# Fitting a nanobody to a bacterial GST N-terminal domain

How does a binder grip a surface that mixes charged side chains, small hydrophobic patches and exposed backbone? Polar groups need new partners when they lose their water, while nonpolar ones need a close fit. A nanobody meets this problem on our target, a bacterial GST N-terminal domain-containing protein.

Target sequence: MNEPIHHGPLILYIKVGCGYCAKVLQAGQELGLVFDLKTVANPAVAEELIARGGKRQMPYLVDVDAGVEMYESDAIVEYLHQKFGPKE

Starting nanobody: QVQLVESGGGLVQAGGSLRLSCAASGSTFGVDRMGWYRQAPGKQRELVAAINNDGEAHYGDFVKGRFTISRGNAKNTVYLQMNSLSVEDTAVYYCAAKKNITSYNSFVYWGQGTQVTVSS

The two are predicted to dock like this:
């Protein structure tokens, strides 16, 4: 397991048992990222997700400092690798 | 690309009311929701309210019916009516606009923030 790196807040809205969410979590672990995880099992979190993104769909990423918000697990994984991965 | 101009903040006694306003300008095509967040010293910025272009509103759990977000007749303007204010509502209130870049990727623009201070 890679040692955590320093980064700004990354919020990830998830659903327990969600394979797409697990893909993002695995990518974050490989990159040494720490997510602020919010589970939609809490109705207040589900309301917050809809308020931010417009629909109840998981995973949803908020990169607070960059002002970027997105859904689609493959897009999120690509974003994380581009931003935090090895530079070439 | 999107500029947000906030107004209406200030000092108010507990139990009082304030109305915040925010106007978006610039490259506003693709903005699909606007809203208000707040940040008190030492705390994380938290959602207060958001509203989409159809007028559908959503609120943070702490609002408990005290605040109402609405759209103005002027394009890309939102208001936050804050009633029954308490000292716990003291914070900088930020206007935000979410602009869709792709079908799944968005950029959030922020205003400079307006201070709301509730005295006991």
């Amino acid at each position: 397991m890679n040692e955590p790196i320093h980064h700004g807040p990354l919020i990830l809205y998830i659903k327990v048992g969600c394979g797409y969410c697990a893909k993002v979590l695995q990518a974050g672990q490989e990159l040494g990222l720490v997510f602020d995880l919010k589970t939609v099992a809490n109705p207040a979190v589900a309301e917050e997700l809809i308020a931010r993104g417009g629909k109840r769909q998981m995973p949803y990423l908020v990169d607070v400092d960059a002002g970027v918000e997105m859904y689609e697990s493959d897009a999120i994984v690509e974003y994380l690798h581009q931003k935090f991965g090895p530079k070439e | 690309q999107v500029q947000l101009v906030e107004s209406g903040g200030g000092l108010v006694q507990a139990g009082g009311s304030l109305r915040l306003s925010c106007a978006a300008s610039g490259s506003t095509f693709g903005v699909d929701r606007m809203g208000w967040y707040r940040q008190a010293p030492g705390k994380q910025r938290e959602l207060v309210a958001a509203i989409n272009n159809d007028g559908e509103a959503h609120y943070g759990d702490f609002v408990k019916g005290r605040f109402t977000i609405s759209r103005g007749n002027a394009k890309n303007t939102v208001y936050l009516q804050m009633n029954s204010l308490s000292v716990e509502d003291t914070a900088v209130y930020y206007c935000a606009a979410k602009k869709n870049i792709t079908s799944y990727n968005s950029f959030v623009y922020w205003g400079q923030g307006t201070q709301v201070t509730v005295s006991s």

All structures and outcomes here come from computation, and none is measured. Numbering runs sequentially along each chain and follows no antibody scheme.

In the starting model, the binder's framework and first two antigen-binding loops, CDR1 and CDR2, meet the target helix spanning Ala44 to Gly53. The third loop, CDR3, forms backbone hydrogen bonds with target Gly67, Glu69 and Tyr71. Each round mutates the running best nanobody and is judged against it.

1. What does p.Tyr104Leu do to affinity for the target? It lowers predicted affinity sharply. Binder Tyr104, in CDR3, pairs its backbone with target Tyr71 and rests against target Tyr71, Glu72 and Ala75. Leucine replaces the flat ring with a branched hydrocarbon, but the variant has no reliable pose to show what goes amiss. The starting design remains the running best.

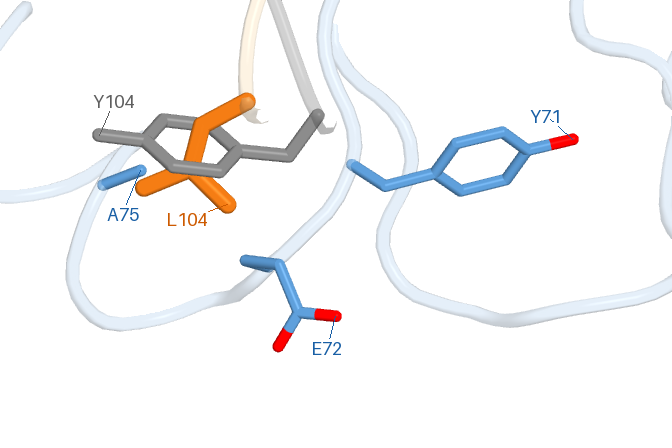
The p.Tyr104Leu site, with the old side chain gray, the new one orange, and target Tyr71, Glu72 and Ala75 blue. Each close-up shows one of several predicted models, with close polar atoms joined by dashes; the text counts only contacts that most of the models share.

2. Should p.Phe107Ile be considered a gain-of-binding variant? Yes, it is predicted to gain binding. In CDR3, phenylalanine lies against target Gly67, whereas isoleucine meets target Val68. Matching two branched hydrophobic side chains plausibly gives a better fit, even though binder Tyr37 loses contact with target Arg52. Ile107 is carried forward.

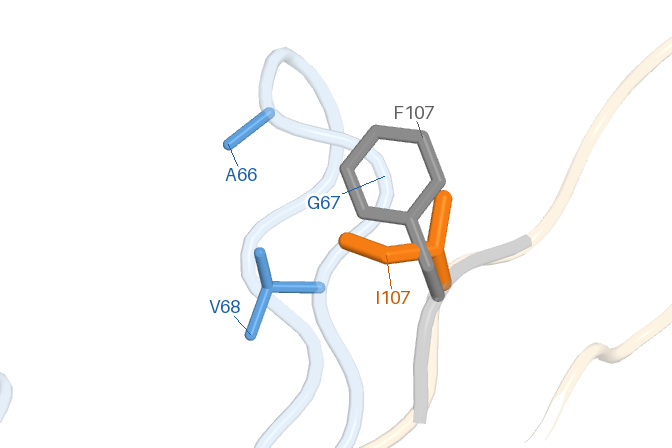
The p.Phe107Ile site beside target Ala66, Gly67 and Val68.

3. Does p.Tyr59Lys cost us anything in binding? Yes, some predicted binding is lost. Binder Tyr59, in CDR2, only grazes target Glu47, and lysine finds no lasting contact despite that nearby negative charge. So small a change in contacts does not explain the loss. Tyrosine stays.

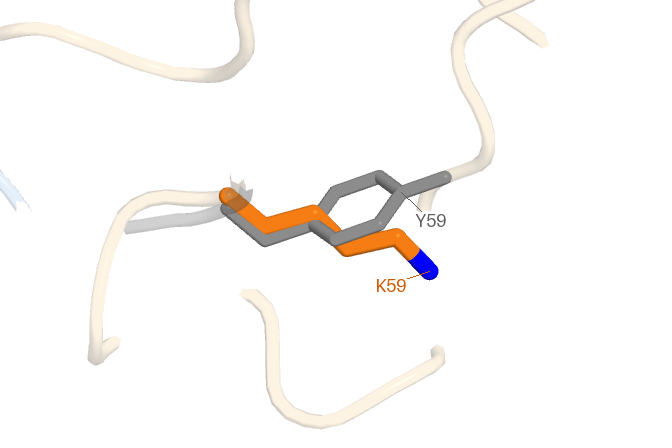
The p.Tyr59Lys site, with no target residue near enough to be drawn.

4. Compared with the running best, does p.Ile107Arg improve binding? No, predicted binding declines steeply. Isoleucine sits against target Val68, which arginine hardly reaches. A long, charged side chain probably makes a poor partner for this small hydrophobic patch, and Ile107 is kept.

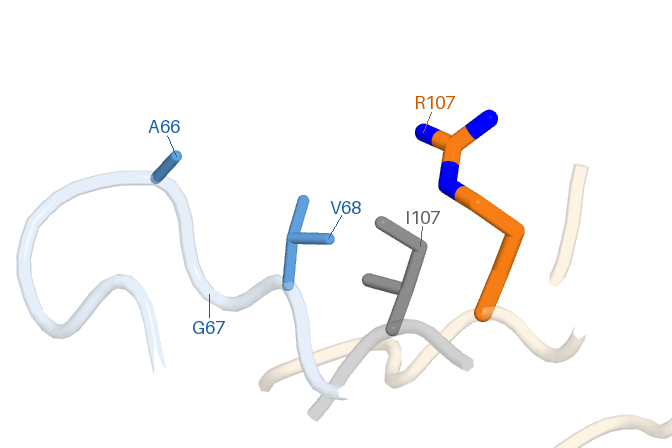
The p.Ile107Arg site with target Ala66, Gly67 and Val68.

5. Judge p.Lys98Tyr: does binding drop? Yes, it is predicted to drop. Binder Lys98, early in CDR3, leans on target Gly53. Tyrosine instead packs against and hydrogen-bonds to target Arg52 and Glu69. Binder Arg33 also gains contacts with target Arg52 and Gly53, as does binder Val108 with target Gly67. These additions leave the decline unexplained, a reminder that a busier interface need not be a better one. Lysine stays.

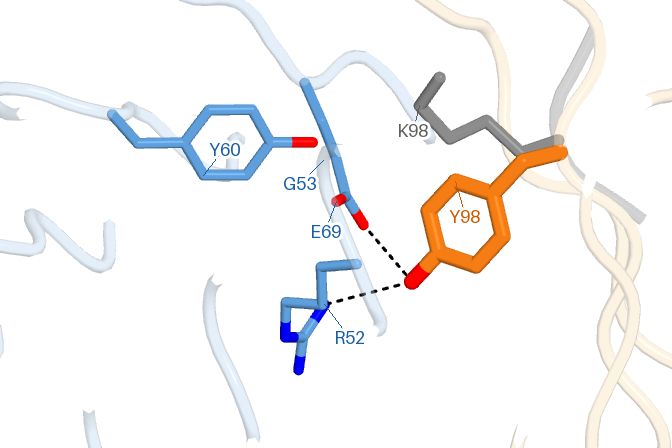
The p.Lys98Tyr site among target Arg52, Gly53, Tyr60 and Glu69.

6. Could p.Ile107Tyr give the binder a tighter hold? No, the modelled hold is much looser. Like the original phenylalanine, tyrosine lies on target Gly67 instead of Val68, and binder Asn105 also loses its contact with target Met70. An aromatic ring seems to fit awkwardly here and may disturb the neighboring stretch of loop. The running best is unchanged.

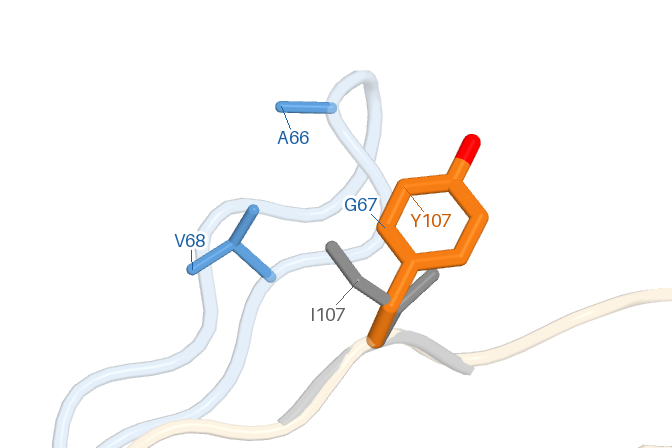
The p.Ile107Tyr site next to target Ala66, Gly67 and Val68.

7. What does p.His58Arg + p.Tyr104Val do to affinity? It greatly lowers the predicted affinity. Binder His58, in CDR2, hydrogen-bonds to target Glu47 and nestles against target Glu47, Ile50 and Ala51, while binder Tyr104 lies by target Tyr71. With a longer, charged residue at one site and a smaller one at the other, the binder cannot be placed with confidence. This round alone cannot divide the blame, and neither mutation is kept.

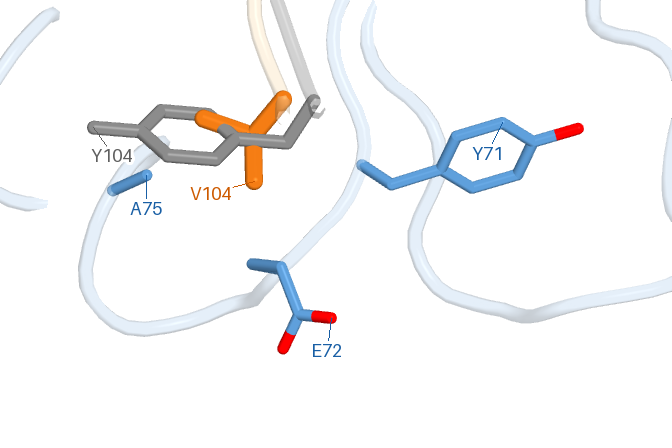
The p.Tyr104Val site with target Tyr71, Glu72 and Ala75.

8. Does p.Lys98Arg count as a gain-of-binding variant? No, it is predicted to lose a great deal of binding. Arginine preserves the positive charge but ends in a broad, flat group, which may not fit where lysine meets target Gly53. The variant's pose is too uncertain to confirm this, and Lys98 remains.

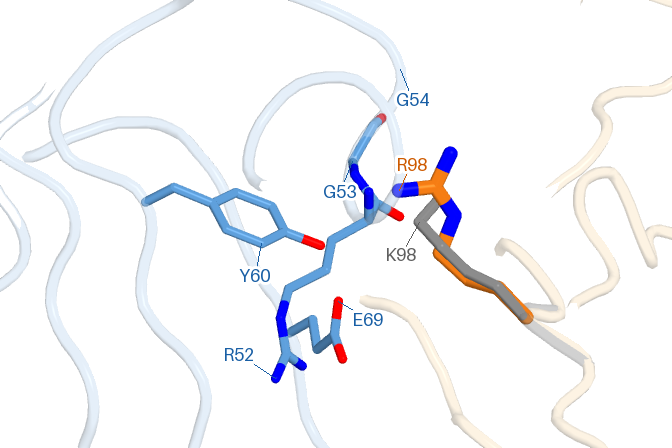
The p.Lys98Arg variant laid onto the earlier design's pose, with target Arg52, Gly53, Gly54, Tyr60 and Glu69.

9. Is there a binding cost to p.Arg33His + p.Ala50Trp? Yes, the computed cost is large. In the starting model, binder Arg33 in CDR1 hydrogen-bonds to the backbone of target Ala51, and binder Ala50 in CDR2 sits against that same residue. Histidine may fall short, or tryptophan may crowd the helix, but no dependable pose emerges and their effects cannot be separated. Both are set aside.

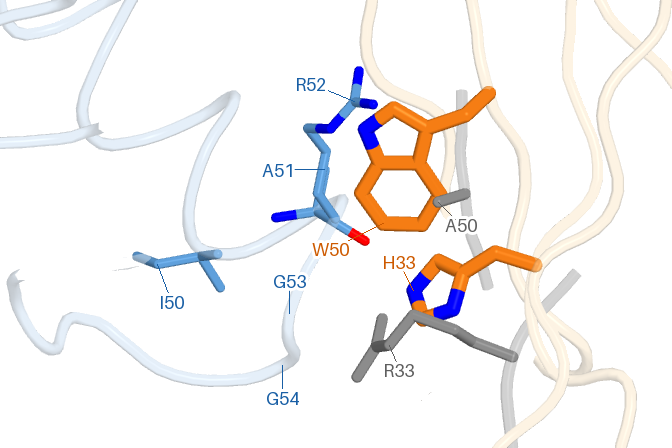
The p.Arg33His + p.Ala50Trp sites along target Ile50 to Gly54.

10. Against the running best, does p.Tyr104His + p.Val108Thr improve binding? No, expected binding falls a long way. Binder Tyr104 and Val108 pair their backbones with target Tyr71 and Gly67 respectively, and the valine also touches target Glu69. The mutations shrink the ring at one end of this segment and add a hydroxyl at the other. No trustworthy pose results, either change could be responsible, and neither is kept.

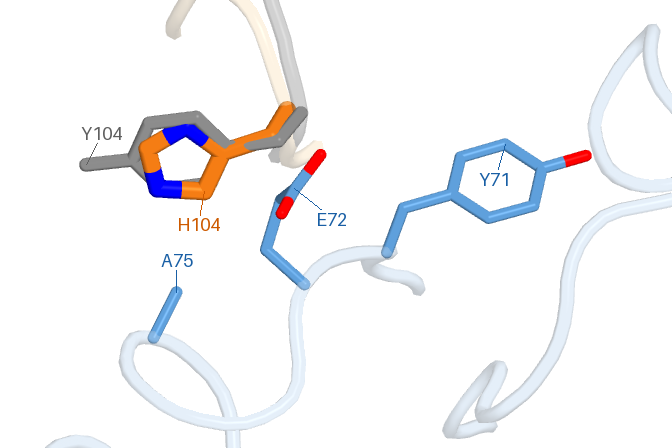
The p.Tyr104His site near target Tyr71, Glu72 and Ala75.

11. Judge p.Tyr104Val on its own: does binding drop? No, predicted binding holds about steady. Valine keeps the backbone bond to target Tyr71 and the packing on target Glu72, while giving up packing on target Tyr71 and Ala75. The ring therefore looks dispensable. Valine's preference for extended backbones might explain why it fares better than leucine. This result also implicates p.His58Arg in round 7, at least alongside Val104. With no gain, the running best keeps Tyr104.

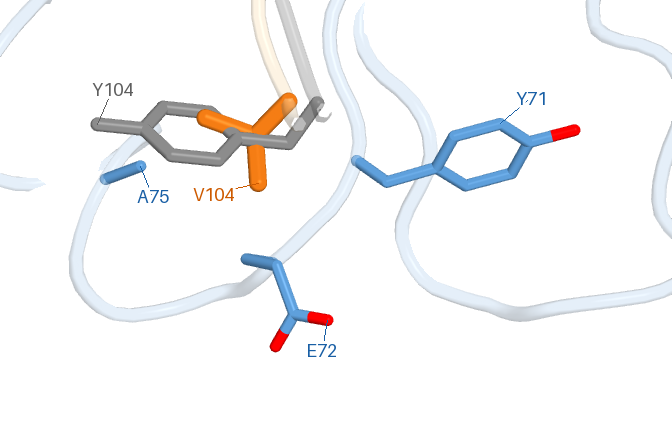
The p.Tyr104Val site facing target Tyr71, Glu72 and Ala75.

12. Could p.Val108Asn tighten the hold on the target? No, the predicted hold is far looser. Binder Val108 bonds to the backbone of target Gly67 and rests on target Glu69. Asparagine is polar and less inclined to form strands, so it may undermine both contacts, though the variant has no convincing pose to inspect. Valine stays.

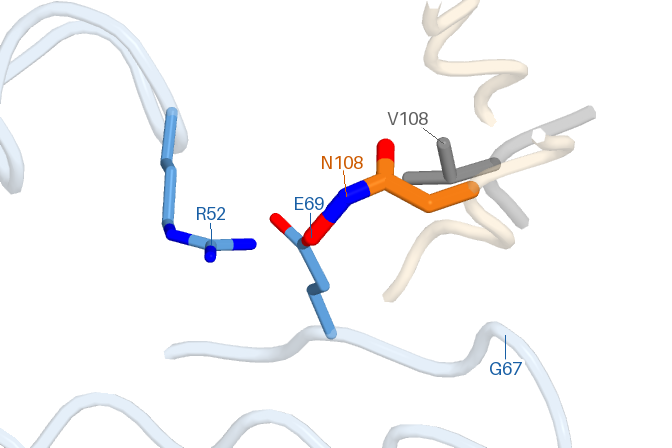
The p.Val108Asn site with target Arg52, Gly67 and Glu69.

13. What does p.Asn105Val do to affinity? It raises predicted affinity substantially. This CDR3 position contacts target Met70 both before and after, so the likely difference is in the chemistry. Valine offers the nonpolar methionine a hydrophobic partner in place of an amide, and it may also favor the extended shape that backbone pairing needs. Val105 joins Ile107 in the running best.

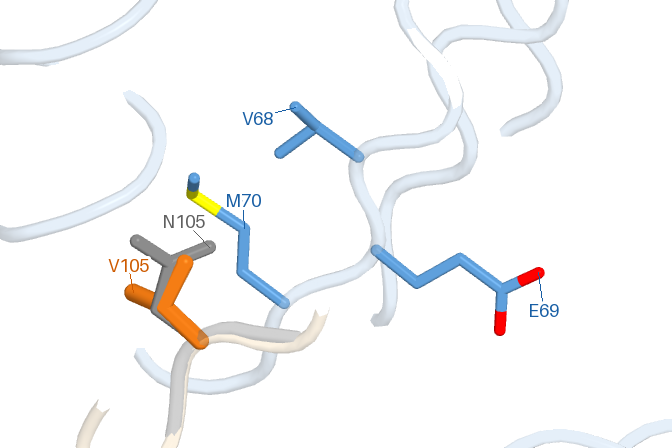
The p.Asn105Val site beside target Val68, Glu69 and Met70.

14. Should p.Asn52Ser + p.Ile107Gln be considered a gain-of-binding variant? Yes, it gains binding in the model. Binder position 52, in CDR2, has no persistent target contact with either side chain. Binder Gln107 trades packing on target Val68 for hydrogen bonds to the backbone of target Ala66 and Gly67. An amide suits exposed backbone, which offers a plausible explanation, but neither mutation is tested alone. Both are carried forward.

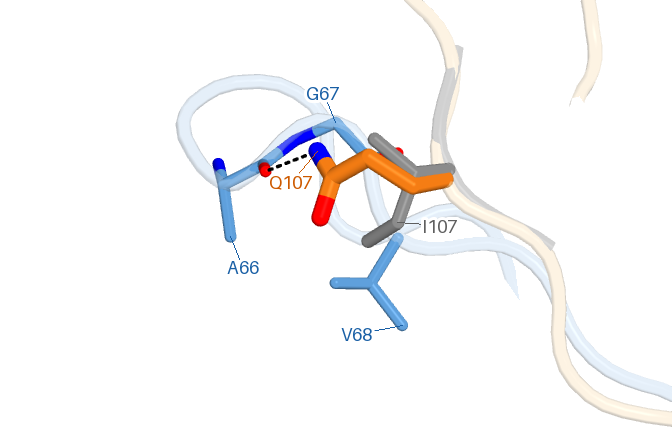
The p.Ile107Gln site with target Ala66, Gly67 and Val68.

15. Does p.Arg33Ala cost us any binding? Yes, the predicted loss is large. In the running best, binder Arg33 only brushes target Ile50 to Gly54, and alanine keeps no stable contact there. Binder Ala50 also loses its contact with target Ala51, as does binder Lys98 with target Gly53. Arginine may therefore help seat its neighbors despite its own light touch, and it is retained.

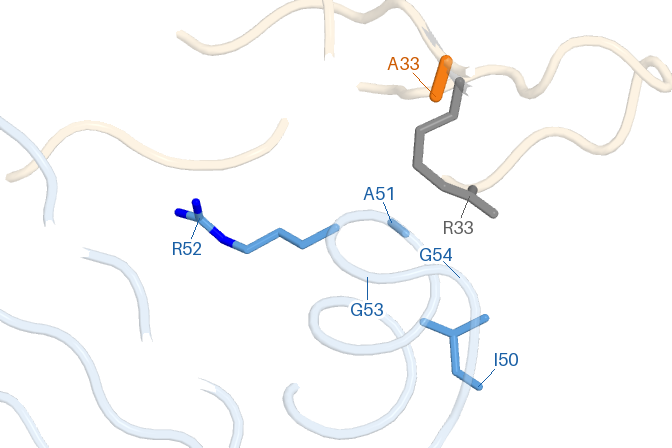
The p.Arg33Ala site along target Ile50 to Gly54.

16. Compared with the running best, does p.Ser106Asn bind better? No, its computed binding is much weaker. This CDR3 residue keeps its backbone bond to target Glu69, but binder Lys98 leaves target Gly53. The lysine gains a salt bridge to target Glu69 and a hydrogen bond to the backbone of target Arg52, while nearing that arginine's positive charge. Binder Tyr37, by now back against target Arg52, loses that contact. Repulsion and lost packing may outweigh the new bonds. Serine stays.

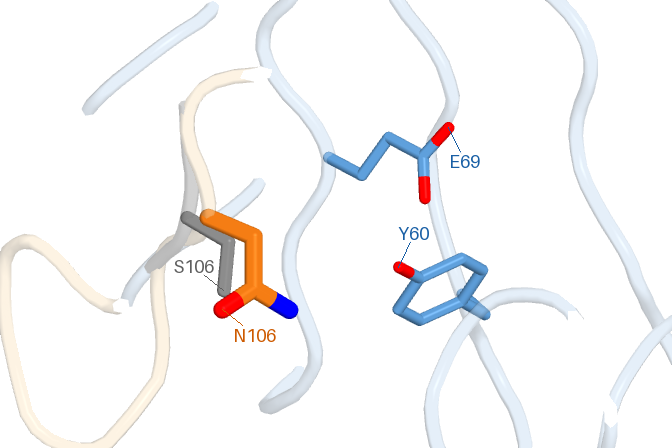
The p.Ser106Asn site near target Tyr60 and Glu69.

17. Judge p.Arg33Tyr + p.Lys98Gln: does binding drop? Yes, predicted binding drops heavily. Binder Arg33 skims the end of the target helix, where binder Lys98 meets target Gly53. Positive charges often suit the exposed carbonyls at a helix's C-terminal end, and this pair removes both charges. With no credible pose, that explanation is tentative and neither mutation can be singled out. The running best stands.

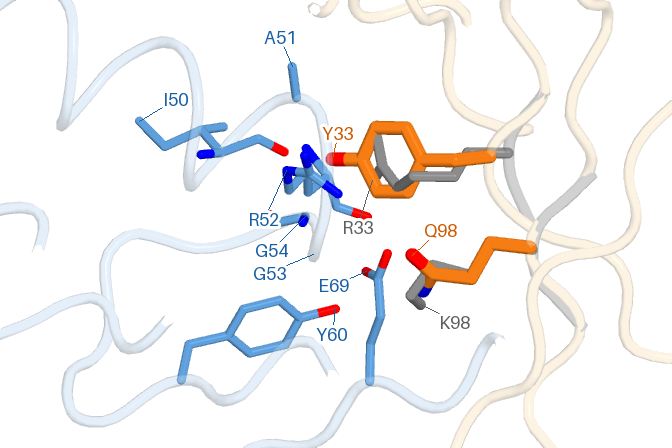
The p.Arg33Tyr + p.Lys98Gln variant laid onto the earlier design's pose, with target Ile50 to Gly54, Tyr60 and Glu69.

18. Could p.Arg33Ser + p.Tyr104Asn give a tighter hold? No, the expected hold is far looser. Binder Asn104 keeps the backbone bond to target Tyr71 and packs against target Tyr71 and Glu72, where tyrosine now packs only against the latter. Binder Ser33 makes no lasting contact, and binder Ala50 parts from target Ala51. The resemblance to round 15 casts suspicion on the loss of arginine without isolating it. Neither mutation is kept.

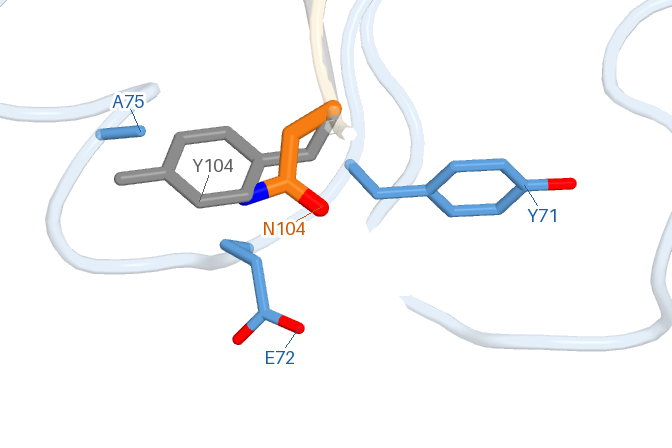
The p.Tyr104Asn site with target Tyr71, Glu72 and Ala75.

19. What does p.Ser106Ile do to affinity? It lowers predicted affinity severely. Isoleucine retains the backbone bond to target Glu69 and adds packing against target Gly53, Tyr60 and Glu69. Yet binder Lys98 rearranges as in round 16, leaving target Gly53 for target Glu69 and the like-charged Arg52, and binder Tyr37 again loses its contact. Since a polar and a nonpolar replacement cause the same shift, size is the likely problem. Ser106 remains.

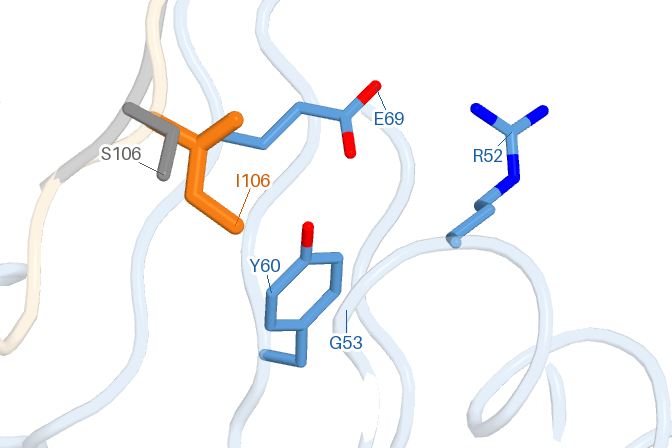
The p.Ser106Ile site among target Arg52, Gly53, Tyr60 and Glu69.

The highest-ranked design in the series is that of round 14, which differs from the start by p.Asn52Ser + p.Asn105Val + p.Phe107Gln. It is predicted to bind far better than the start, and its interface is modelled with confidence.

Final nanobody: QVQLVESGGGLVQAGGSLRLSCAASGSTFGVDRMGWYRQAPGKQRELVAAISNDGEAHYGDFVKGRFTISRGNAKNTVYLQMNSLSVEDTAVYYCAAKKNITSYVSQVYWGQGTQVTVSS

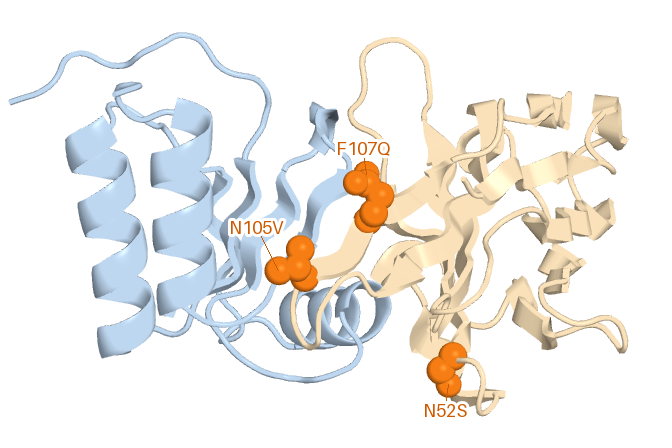
The whole final complex, with the target pale blue, the binder pale orange and the side chains that differ from the start as orange spheres.

What, then, does this target want from a binder? Along its strand, the predictions favor a CDR3 whose positions 104, 106 and 108 pair with the backbone of target Tyr71, Glu69 and Gly67. They favor hydrophobic valine at binder 105 against target Met70, small serine at 106 and valine at 108. Binder 104 accepts tyrosine or valine. At binder 107, isoleucine suits target Val68, while backbone-bonding glutamine ranks higher when accompanied by binder Ser52.

At the target helix, the predictions favor keeping binder His58 against target Glu47 and the long, positive Arg33 and Lys98 of the binder near target Gly53. Binder Tyr37, Leu47, Ala50 and Asp61 complete this face, though none is varied alone. The binder changes to avoid are a shortened side chain at 33, lysine at 59, arginine or tyrosine at 98, leucine at 104, extra bulk at 106, aromatic rings or arginine at 107, and asparagine at 108. Across the series, the predictions favor side chains that suit their partners while leaving the binder's neighboring contacts in place.